# An antibody Fv against a Halotalea aldolase

The target is a protein annotated as 2,4-dihydroxyhept-2-ene-1,7-dioic acid aldolase from Halotalea alkalilenta, possibly a single domain of it.

Target sequence: MPVSHALTSTTNPELVINKLKRHWAHKENLTLSEHTDGLLIQFSRGRCLLTTQGNTLVAQLDSDDEAAHGHLETVMKEHLERFSPRDETLVLEWRRG

The binder is an antibody Fv, numbered sequentially along each chain.

Starting design: VH: QVQLQQSGAELMKPGASVKISCKATGYNILDDELAWVKQRPGHGLEWIGEIDPQLGVINYNEKFKGKATFTADTSSNTAYMQLSSLTSEDSAVYYCARAGIKYYALDYWGQGTTLTVSS VL: DIQMTQTTSSLSASLGDRVTISCRASQDVEDYLNWYQQKPDGTVKLLIYYSSKLHSGVPSRFSGSGSGTDYSLTISNLEQEDIATYFCQQSDLYPFTFGGGTKLEIK

Co-folded model of the target and the binder:
């Protein structure tokens, strides 16, 4: 099962996570679960855990197959970068493993 | 070249259901989201919602929940919208359009499907 | 829902003119503002996305500008093929709402 992770520097990783949570609050076939310091996003063919470590947004993505994984990497990258804090441009880079 | 070909015009009676198809050529519908838009004279354009065909993730405009149902058939590269319990308010032109993931801009549109609901 | 307002519903101009079409959002849409052209035959094309980014294949005489709640589409050197209705759309918050449209005619 493919797995990727990303460590992204930002002054406000909690803001990024909260904006994504609100943006996806009404999507069907998607489950959002709050954790003490993060958000678990469950898709039908994968899952993404977002957590914070100081000024680092920590993302871990694991998927059921390679096709779903590539698409989920794109979905998560594009959405997290969309929610960059003011005056920042987040660049999320996935690494396999 | 990306194209979205919609099914033909429909004449329906109140209370019926209709299913509009949107066949993609020139790209794989698994790669992007697909949106549906309603256009009535005097009511402008209304975003009905969108589907990610690969993930099955759907976002409906609340106004259309229970009215519209989205599906996709990846083997035929075709998306569908079903409209249920038709009324005269459902008479409109309906478009499908490809939506990018980041900006949700509708970069390619189908030709439109005219639905007429008459009592 | 975010309301999108195009106060000018109809606009006449001459070939070669510079035309500006305005769009106002009921709240800040953070540059997530797209412009579409609908020809009289119903054909719809994307012109501008994210306030000012030109979609591939769109002539450079089209440009977009604005921020916050106030956005504009500018057509320089107006051509006959530009006869159409122009719609703005916000894609910041669901549901992604459209303006009422501005119909452009050539005198």
């Amino acid at each position: 099962m493919p797995v990727s992770h990303a460590l992204t520097s930002t002054t406000n990783p909690e803001l990024v996570i909260n904006k994504l949570k609100r943006h996806w609050a009404h999507k069907e076939n998607l489950t959002l679960s709050e954790h003490t310091d993060g958000l678990l996003i469950q898709f039908s063919r994968g899952r993404c855990l977002l957590t914070t470590q100081g000024n680092t947004l920590v993302a871990q993505l694991d998927s059921d197959d390679e096709a779903a994984h590539g698409h989920l990497e794109t979905v998560m990258k594009e959405h997290l970068e969309r929610f960059s804090p003011r005056d920042e441009t987040l660049v999320l880079e996935w690494r396999r493993g | 070249q990306v194209q979205l070909q919609q099914s033909g015009a429909e004449l329906m009676k109140p209370g019926a259901s209709v299913k509009i198809s949107c066949k993609a050529t020139g790209y794989n519908i698994l790669d992007d989201e697909l949106a549906w838009v309603k256009q009535r004279p005097g009511h402008g354009l209304e975003w009905i919602g969108e589907i990610d065909p690969q993930l099955g993730v759907i976002n409906y405009n609340e106004k259309f929940k229970g009215k519209a149902t989205f599906t996709a058939d990846t083997s035929s590269n075709t998306a569908y919208m079903q409209l249920s319990s038709l009324t005269s308010e459902d008479s409109a032109v309906y478009y499908c359009a490809r939506a990018g993931i980041k900006y949700y801009a509708l970069d390619y549109w189908g030709q439109g499907t005219t639905l007429t609901v008459s009592s | 829902d975010i309301q999108m307002t195009q106060t000018t519903s109809s606009l006449s101009a001459s070939l070669g003119d510079r035309v500006t079409i305005s769009c106002r959002a009921s709240q800040d849409v953070e540059d997530y503002l797209n412009w579409y052209q609908q020809k009289p035959d119903g054909t719809v094309k994307l012109l501008i996305y994210y306030s000012s980014k030109l979609h591939s294949g769109v002539p450079s005489r089209f440009s977009g500008s604005g921020s916050g709640t106030d956005y504009s589409l500018t057509i320089s050197n107006l051509e006959q093929e530009d006869i159409a209705t122009y719609f703005c759309q916000q894609s910041d918050l669901y549901p992604f709402t459209f303006g009422g449209g501005t119909k452009l005619e050539i005198k």

The site combines helical residues, including H23, H71, L72, V75, E78 and R82, with the loop around K27 to L30 and the strand residue F43. CDR-H2 meets that loop and the area around H71, while CDR-H3 and the light chain converge on R82.

Every structure here is computed, and every effect reflects how a prediction rates the interface, not a measurement. Each candidate is compared with the template, the best design up to that point.

## Candidate 1

Heavy-chain E50->N/Y104->D with light-chain S91->D/Y94->I is computed to be strongly unfavorable. No reliable pose emerges, so only the former contacts can be described. Heavy-chain E50 forms a salt bridge with target K27, and Y104 hydrogen-bonds to H23 and H79. Light-chain Y94 touches H23 and hydrogen-bonds to K27, while the S91 backbone bonds to R82. Removing two polar partners of K27 may be costly, but no change can be blamed individually.

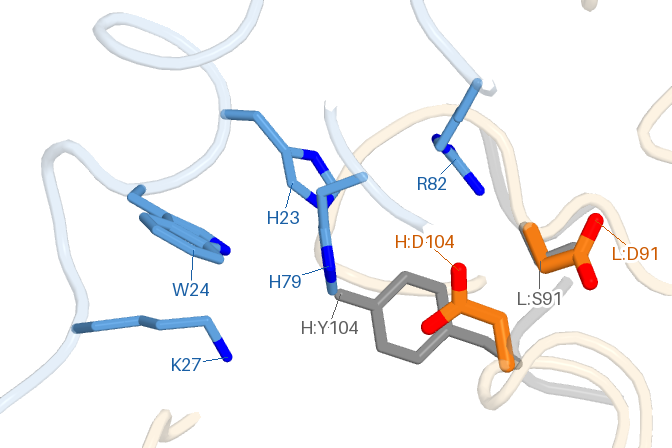
Heavy-chain Y104->D and light-chain S91->D are laid onto the template's pose near target H23, K27, H79 and R82, with old side chains gray, new ones orange and target residues blue. In every panel, a dashed line is a polar contact in that particular model; the discussion ignores those that don't recur across predictions.

## Candidate 2

With light-chain Y32->K, the modelled interface deteriorates sharply. The tyrosine lies against target R82 and hydrogen-bonds to its backbone. Lysine still touches the arginine, but loses the bond and brings a positive charge close to another. Repulsion and the loss of a flat ring beside the arginine are the likely costs.

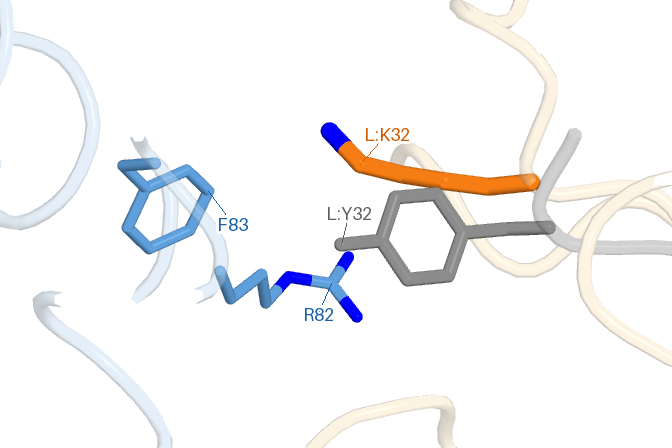
Light-chain Y32->K is shown with target R82 and F83.

## Candidate 3

Light-chain S91->T is favored by the calculation. Both residues hydrogen-bond to target R82 through their backbone, so the contacts do not explain the gain. This candidate becomes the template.

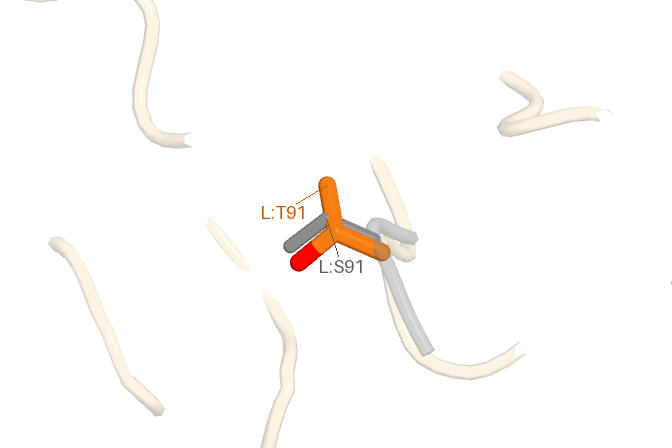
Light-chain S91->T is shown, with no target residue close enough to draw.

## Candidate 4

Heavy-chain G100->V/I101->F is disfavored. Position 100 has no steady target contact with either residue. At 101, isoleucine rests on target V75 and E78, whereas phenylalanine meets H71, T74 and V75. Heavy-chain Y104 also stops packing against R82. The bulkier pair may displace CDR-H3, though their effects cannot be separated.

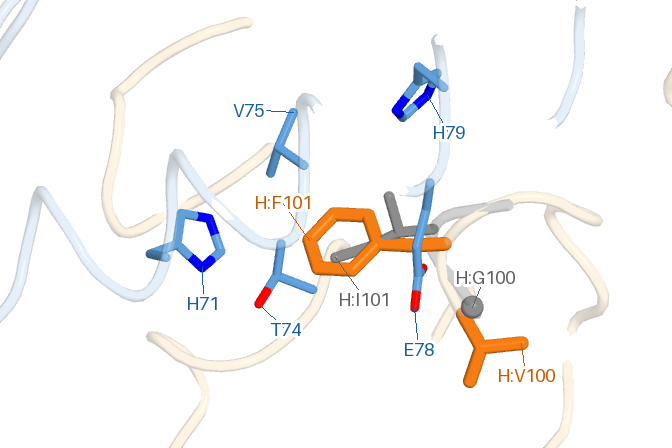
Heavy-chain G100->V/I101->F is shown with target H71, T74, V75, E78 and H79.

## Candidate 5

Heavy-chain D31->S/L106->M leaves the modelled interface essentially unchanged. Aspartate and serine at 31 both merely graze target H71, and neither residue at 106 makes lasting contact. Both positions appear peripheral, and the template stays.

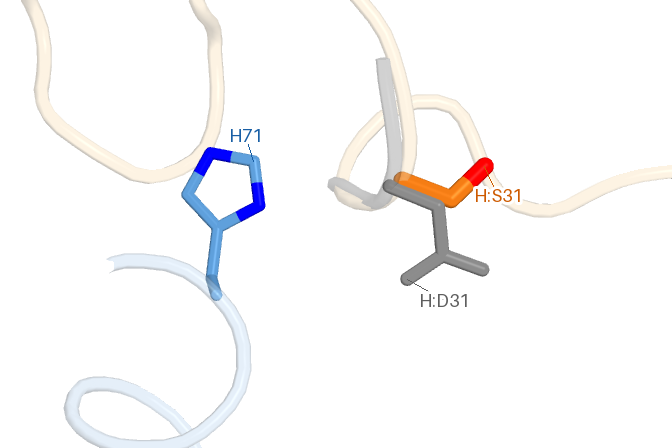
Heavy-chain D31->S is shown with target H71.

## Candidate 6

The calculation strongly disfavors heavy-chain V57->E. Valine nestles against target K27 and L30, and with glutamate the complex cannot be placed with confidence. A neighboring lysine might seem to invite an acid, but much of its side chain is hydrocarbon. The spot probably needs a compact nonpolar group, and target E28 nearby could further discourage a negative charge.

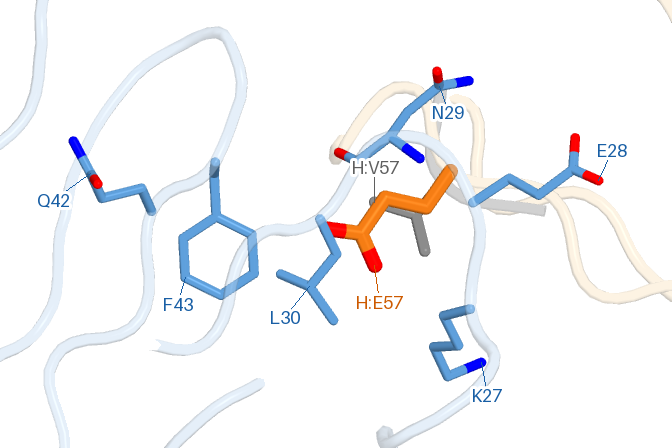
Heavy-chain V57->E is laid onto the template's pose near target K27, E28, N29 and L30.

## Candidate 7

Heavy-chain L55->F is computed to be neutral. Leucine packs against target F43, H71 and L72, with a backbone hydrogen bond to S44. Phenylalanine keeps that packing and extends to R45 and A68, while heavy-chain Q54 gains a hydrogen bond to R45. However, the S44 bond disappears, as does a salt bridge from light-chain E30 to target K19. Gains and losses appear to cancel, and leucine stays.

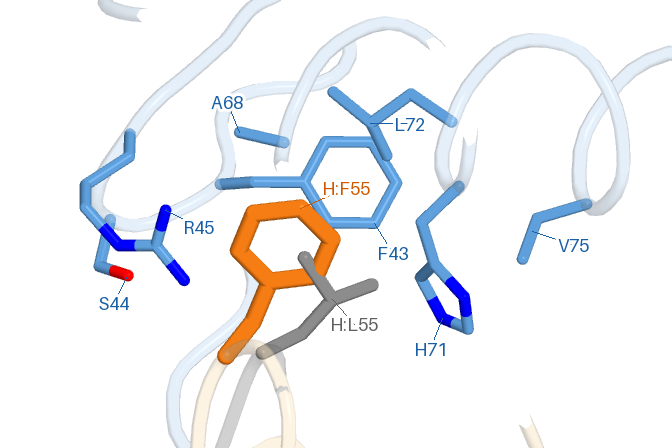
Heavy-chain L55->F is shown with target F43, S44, R45, A68, H71 and L72.

## Candidate 8

Heavy-chain D31->W/I58->L/Y103->D with light-chain T91->V makes no appreciable difference to the calculation. Heavy-chain 31 still only brushes target H71, and 103 gives up a marginal contact with R82. Heavy-chain 58 keeps its backbone-to-backbone hydrogen bond with E28, and light-chain 91 its backbone bond to R82. Such bonds can survive a change of side chain, which probably explains the tolerance. None of these changes is kept.

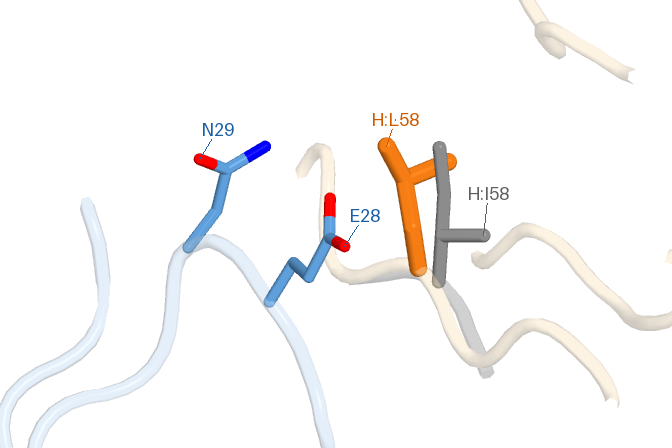
Heavy-chain I58->L is shown with target E28 and N29.

## Candidate 9

With heavy-chain Q54->L/G56->N, the modelled interface improves. Glutamine at 54 packs only against target H71, while leucine also covers R45 and A68. Asparagine at 56 preserves the backbone hydrogen bond to N29. The wider nonpolar contact plausibly outweighs the loss of the salt bridge between light-chain E30 and target K19, although neither change is tested alone. Both enter the template.

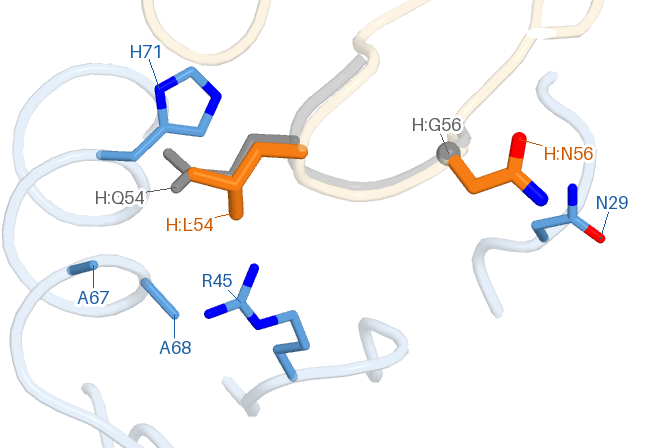
Heavy-chain Q54->L/G56->N is shown with target N29, R45, A68 and H71.

## Candidate 10

Heavy-chain D31->S/Y104->D with light-chain Y32->W/L93->E is computed to be favorable. Heavy-chain 104 trades its hydrogen bonds to target H23 and H79, and its packing on H23 and R82, for a salt bridge with R82. Light-chain W32 lacks the tyrosine's hydrogen bond but still lies against R82. Heavy-chain K102 loses its backbone bond to that arginine, S31 barely reaches H71, and light-chain 93 remains without steady contact.

A carboxylate and a broad aromatic ring are both natural partners for arginine, and may account for the gain, though no change is isolated. Heavy-chain Y104->D also appears in candidate 1, so a group's result is no verdict on each member. All four changes are carried forward.

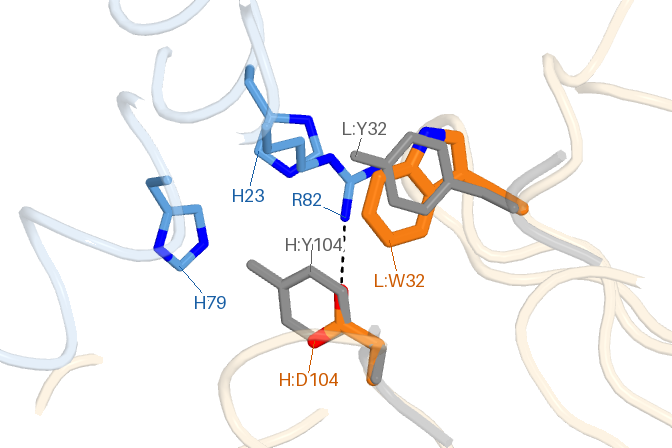
Heavy-chain Y104->D and light-chain Y32->W are shown with target H23, H79 and R82.

## Candidate 11

Heavy-chain D52->I/I58->V with light-chain T91->V/Y94->V is heavily disfavored. Heavy-chain 52 loses its hydrogen bond and packing with target H71, and the neighboring L54 and L55 shed contacts with R45, A68 and H71. Light-chain V94 no longer reaches H23 or K27. The backbone bonds at heavy-chain 58 and light-chain 91 persist, pointing to the other two changes as likelier causes. New packing on E28 and restored links to R82 and K19 do not compensate.

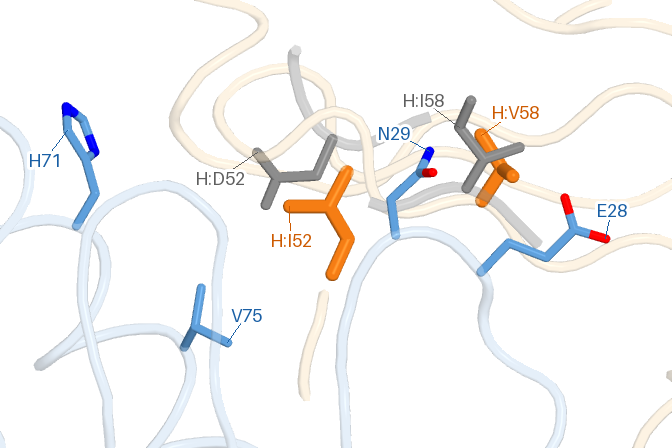
Heavy-chain D52->I/I58->V is shown with target E28, N29, H71 and V75.

## Candidate 12

The calculation is indifferent to light-chain T91->A. The backbone hydrogen bond to target R82 remains. Since alanine does about as well, neither threonine's hydroxyl nor its branching seems necessary in this template. Threonine stays.

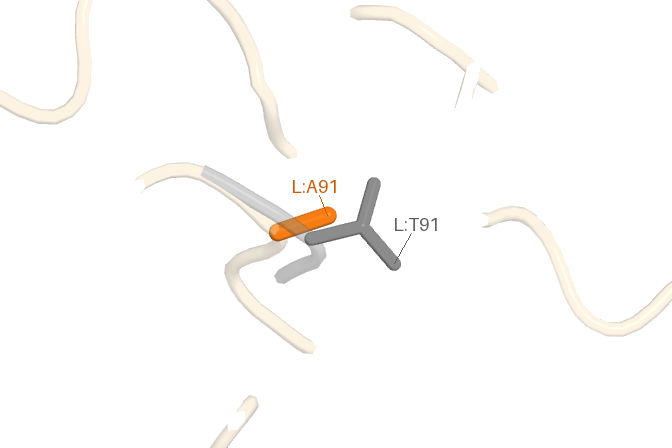
Light-chain T91->A is shown, with no target residue within drawing range.

## Candidate 13

For heavy-chain D52->L/L54->I/L55->I with light-chain E93->R, the modelled interface deteriorates markedly. Heavy-chain 52 leaves target H71 for V75, I54 loses R45 and A68, and I55 loses H71. Light-chain R93 presses against the like-charged target R22, and D92 loses its backbone bond to R82. Heavy-chain E33 gains a salt bridge with K27 and K102 regains contact with R82, but this is not enough. Poorer fit around H71 and charge repulsion may both contribute.

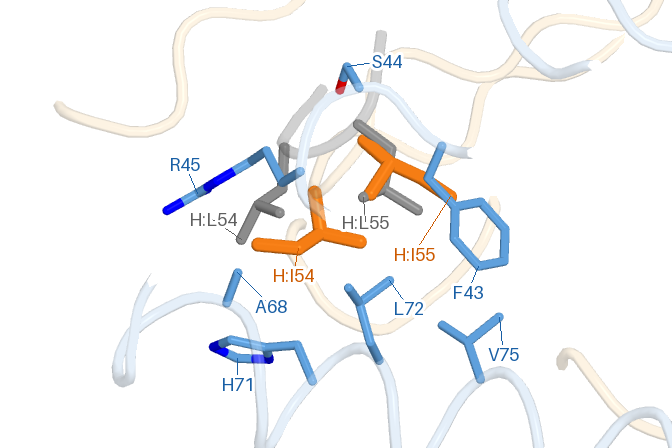
Heavy-chain L54->I/L55->I is shown with target F43, R45, A68, H71 and L72.

## Candidate 14

Heavy-chain L55->D is computed to be very unfavorable. The backbone hydrogen bond to target S44 survives, but all packing against F43, H71 and L72 is gone. With phenylalanine tolerated here, the inference is that this largely nonpolar patch needs a sizable hydrophobic side chain, which a short, charged one cannot replace.

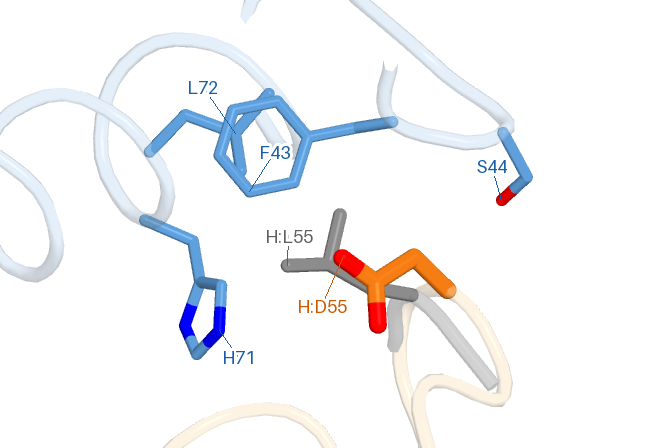
Heavy-chain L55->D is shown with target F43, S44, H71 and L72.

## Candidate 15

Heavy-chain S31->Q is neither favored nor disfavored. Like the other residues tried there, glutamine only skims target H71, consistent with a position on the rim of the interface. The template is unchanged.

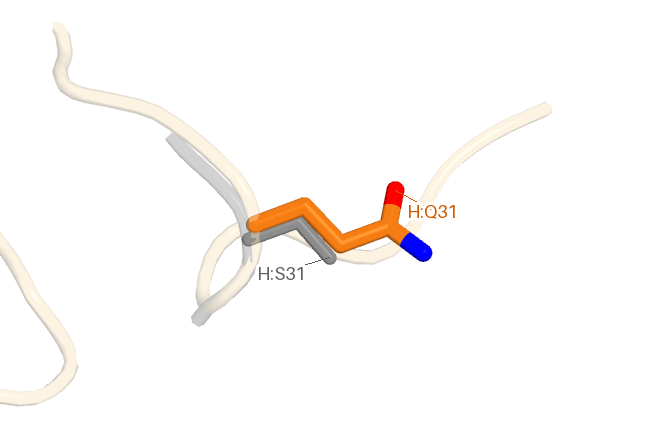
Heavy-chain S31->Q is shown, with no target residue near enough to appear.

## Candidate 16

Heavy-chain L30->F/D52->Y with light-chain W32->Y/Y94->I is strongly disfavored by the calculation. No dependable pose is found. In the template, heavy-chain L30 grazes target H71 and D52 hydrogen-bonds to it, while light-chain W32 rests on R82 and Y94 engages H23 and K27. Every candidate replacing heavy-chain D52 or light-chain Y94 fares far worse, which suggests that both matter, though neither is ever changed alone.

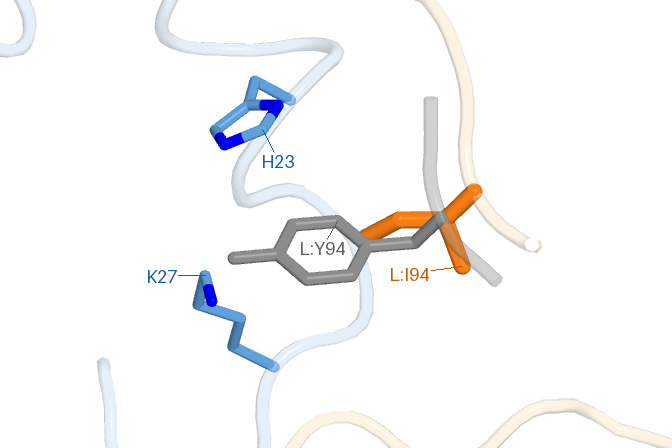
Light-chain Y94->I is shown with target H23 and K27.

## The final design and what the target wants

The best design is candidate 10. It carries heavy-chain D31->S/Q54->L/G56->N/Y104->D and light-chain Y32->W/S91->T/L93->E. Its interface is confidently predicted and is computed to be far more favorable than the starting one.

Final design: VH: QVQLQQSGAELMKPGASVKISCKATGYNILSDELAWVKQRPGHGLEWIGEIDPLLNVINYNEKFKGKATFTADTSSNTAYMQLSSLTSEDSAVYYCARAGIKYDALDYWGQGTTLTVSS VL: DIQMTQTTSSLSASLGDRVTISCRASQDVEDWLNWYQQKPDGTVKLLIYYSSKLHSGVPSRFSGSGSGTDYSLTISNLEQEDIATYFCQQTDEYPFTFGGGTKLEIK

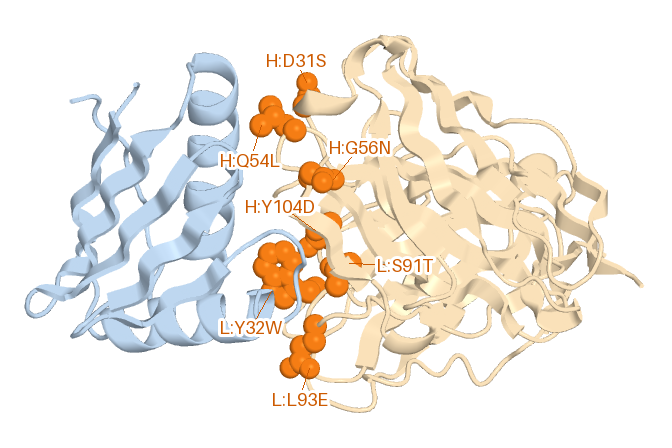
The whole final complex is shown with the target pale blue, the binder pale orange and the side chains that differ from the start as orange spheres.

The predictions favor a nonpolar face on CDR-H2. Heavy-chain 55 needs leucine or phenylalanine against target F43, H71 and L72, and valine suits 57 against K27 and L30. Acids at either position are strongly disfavored. With less direct evidence, leucine suits heavy-chain 54 beside R45 and A68, and isoleucine suits 101 on the helix around V75.

Around target R82, they favor an aromatic ring at light-chain 32 together with an acid at heavy-chain 104. Positive charge is best avoided at light-chain 32, and probably at 93 near target R22. The polar contacts of heavy-chain D52 with H71, and of heavy-chain E50 and light-chain Y94 with K27, appear worth preserving, though that evidence comes from combined changes.

Heavy-chain 58 and light-chain 91 bond through their backbones and accept several uncharged side chains, while heavy-chain 31 is predicted to tolerate wide variation.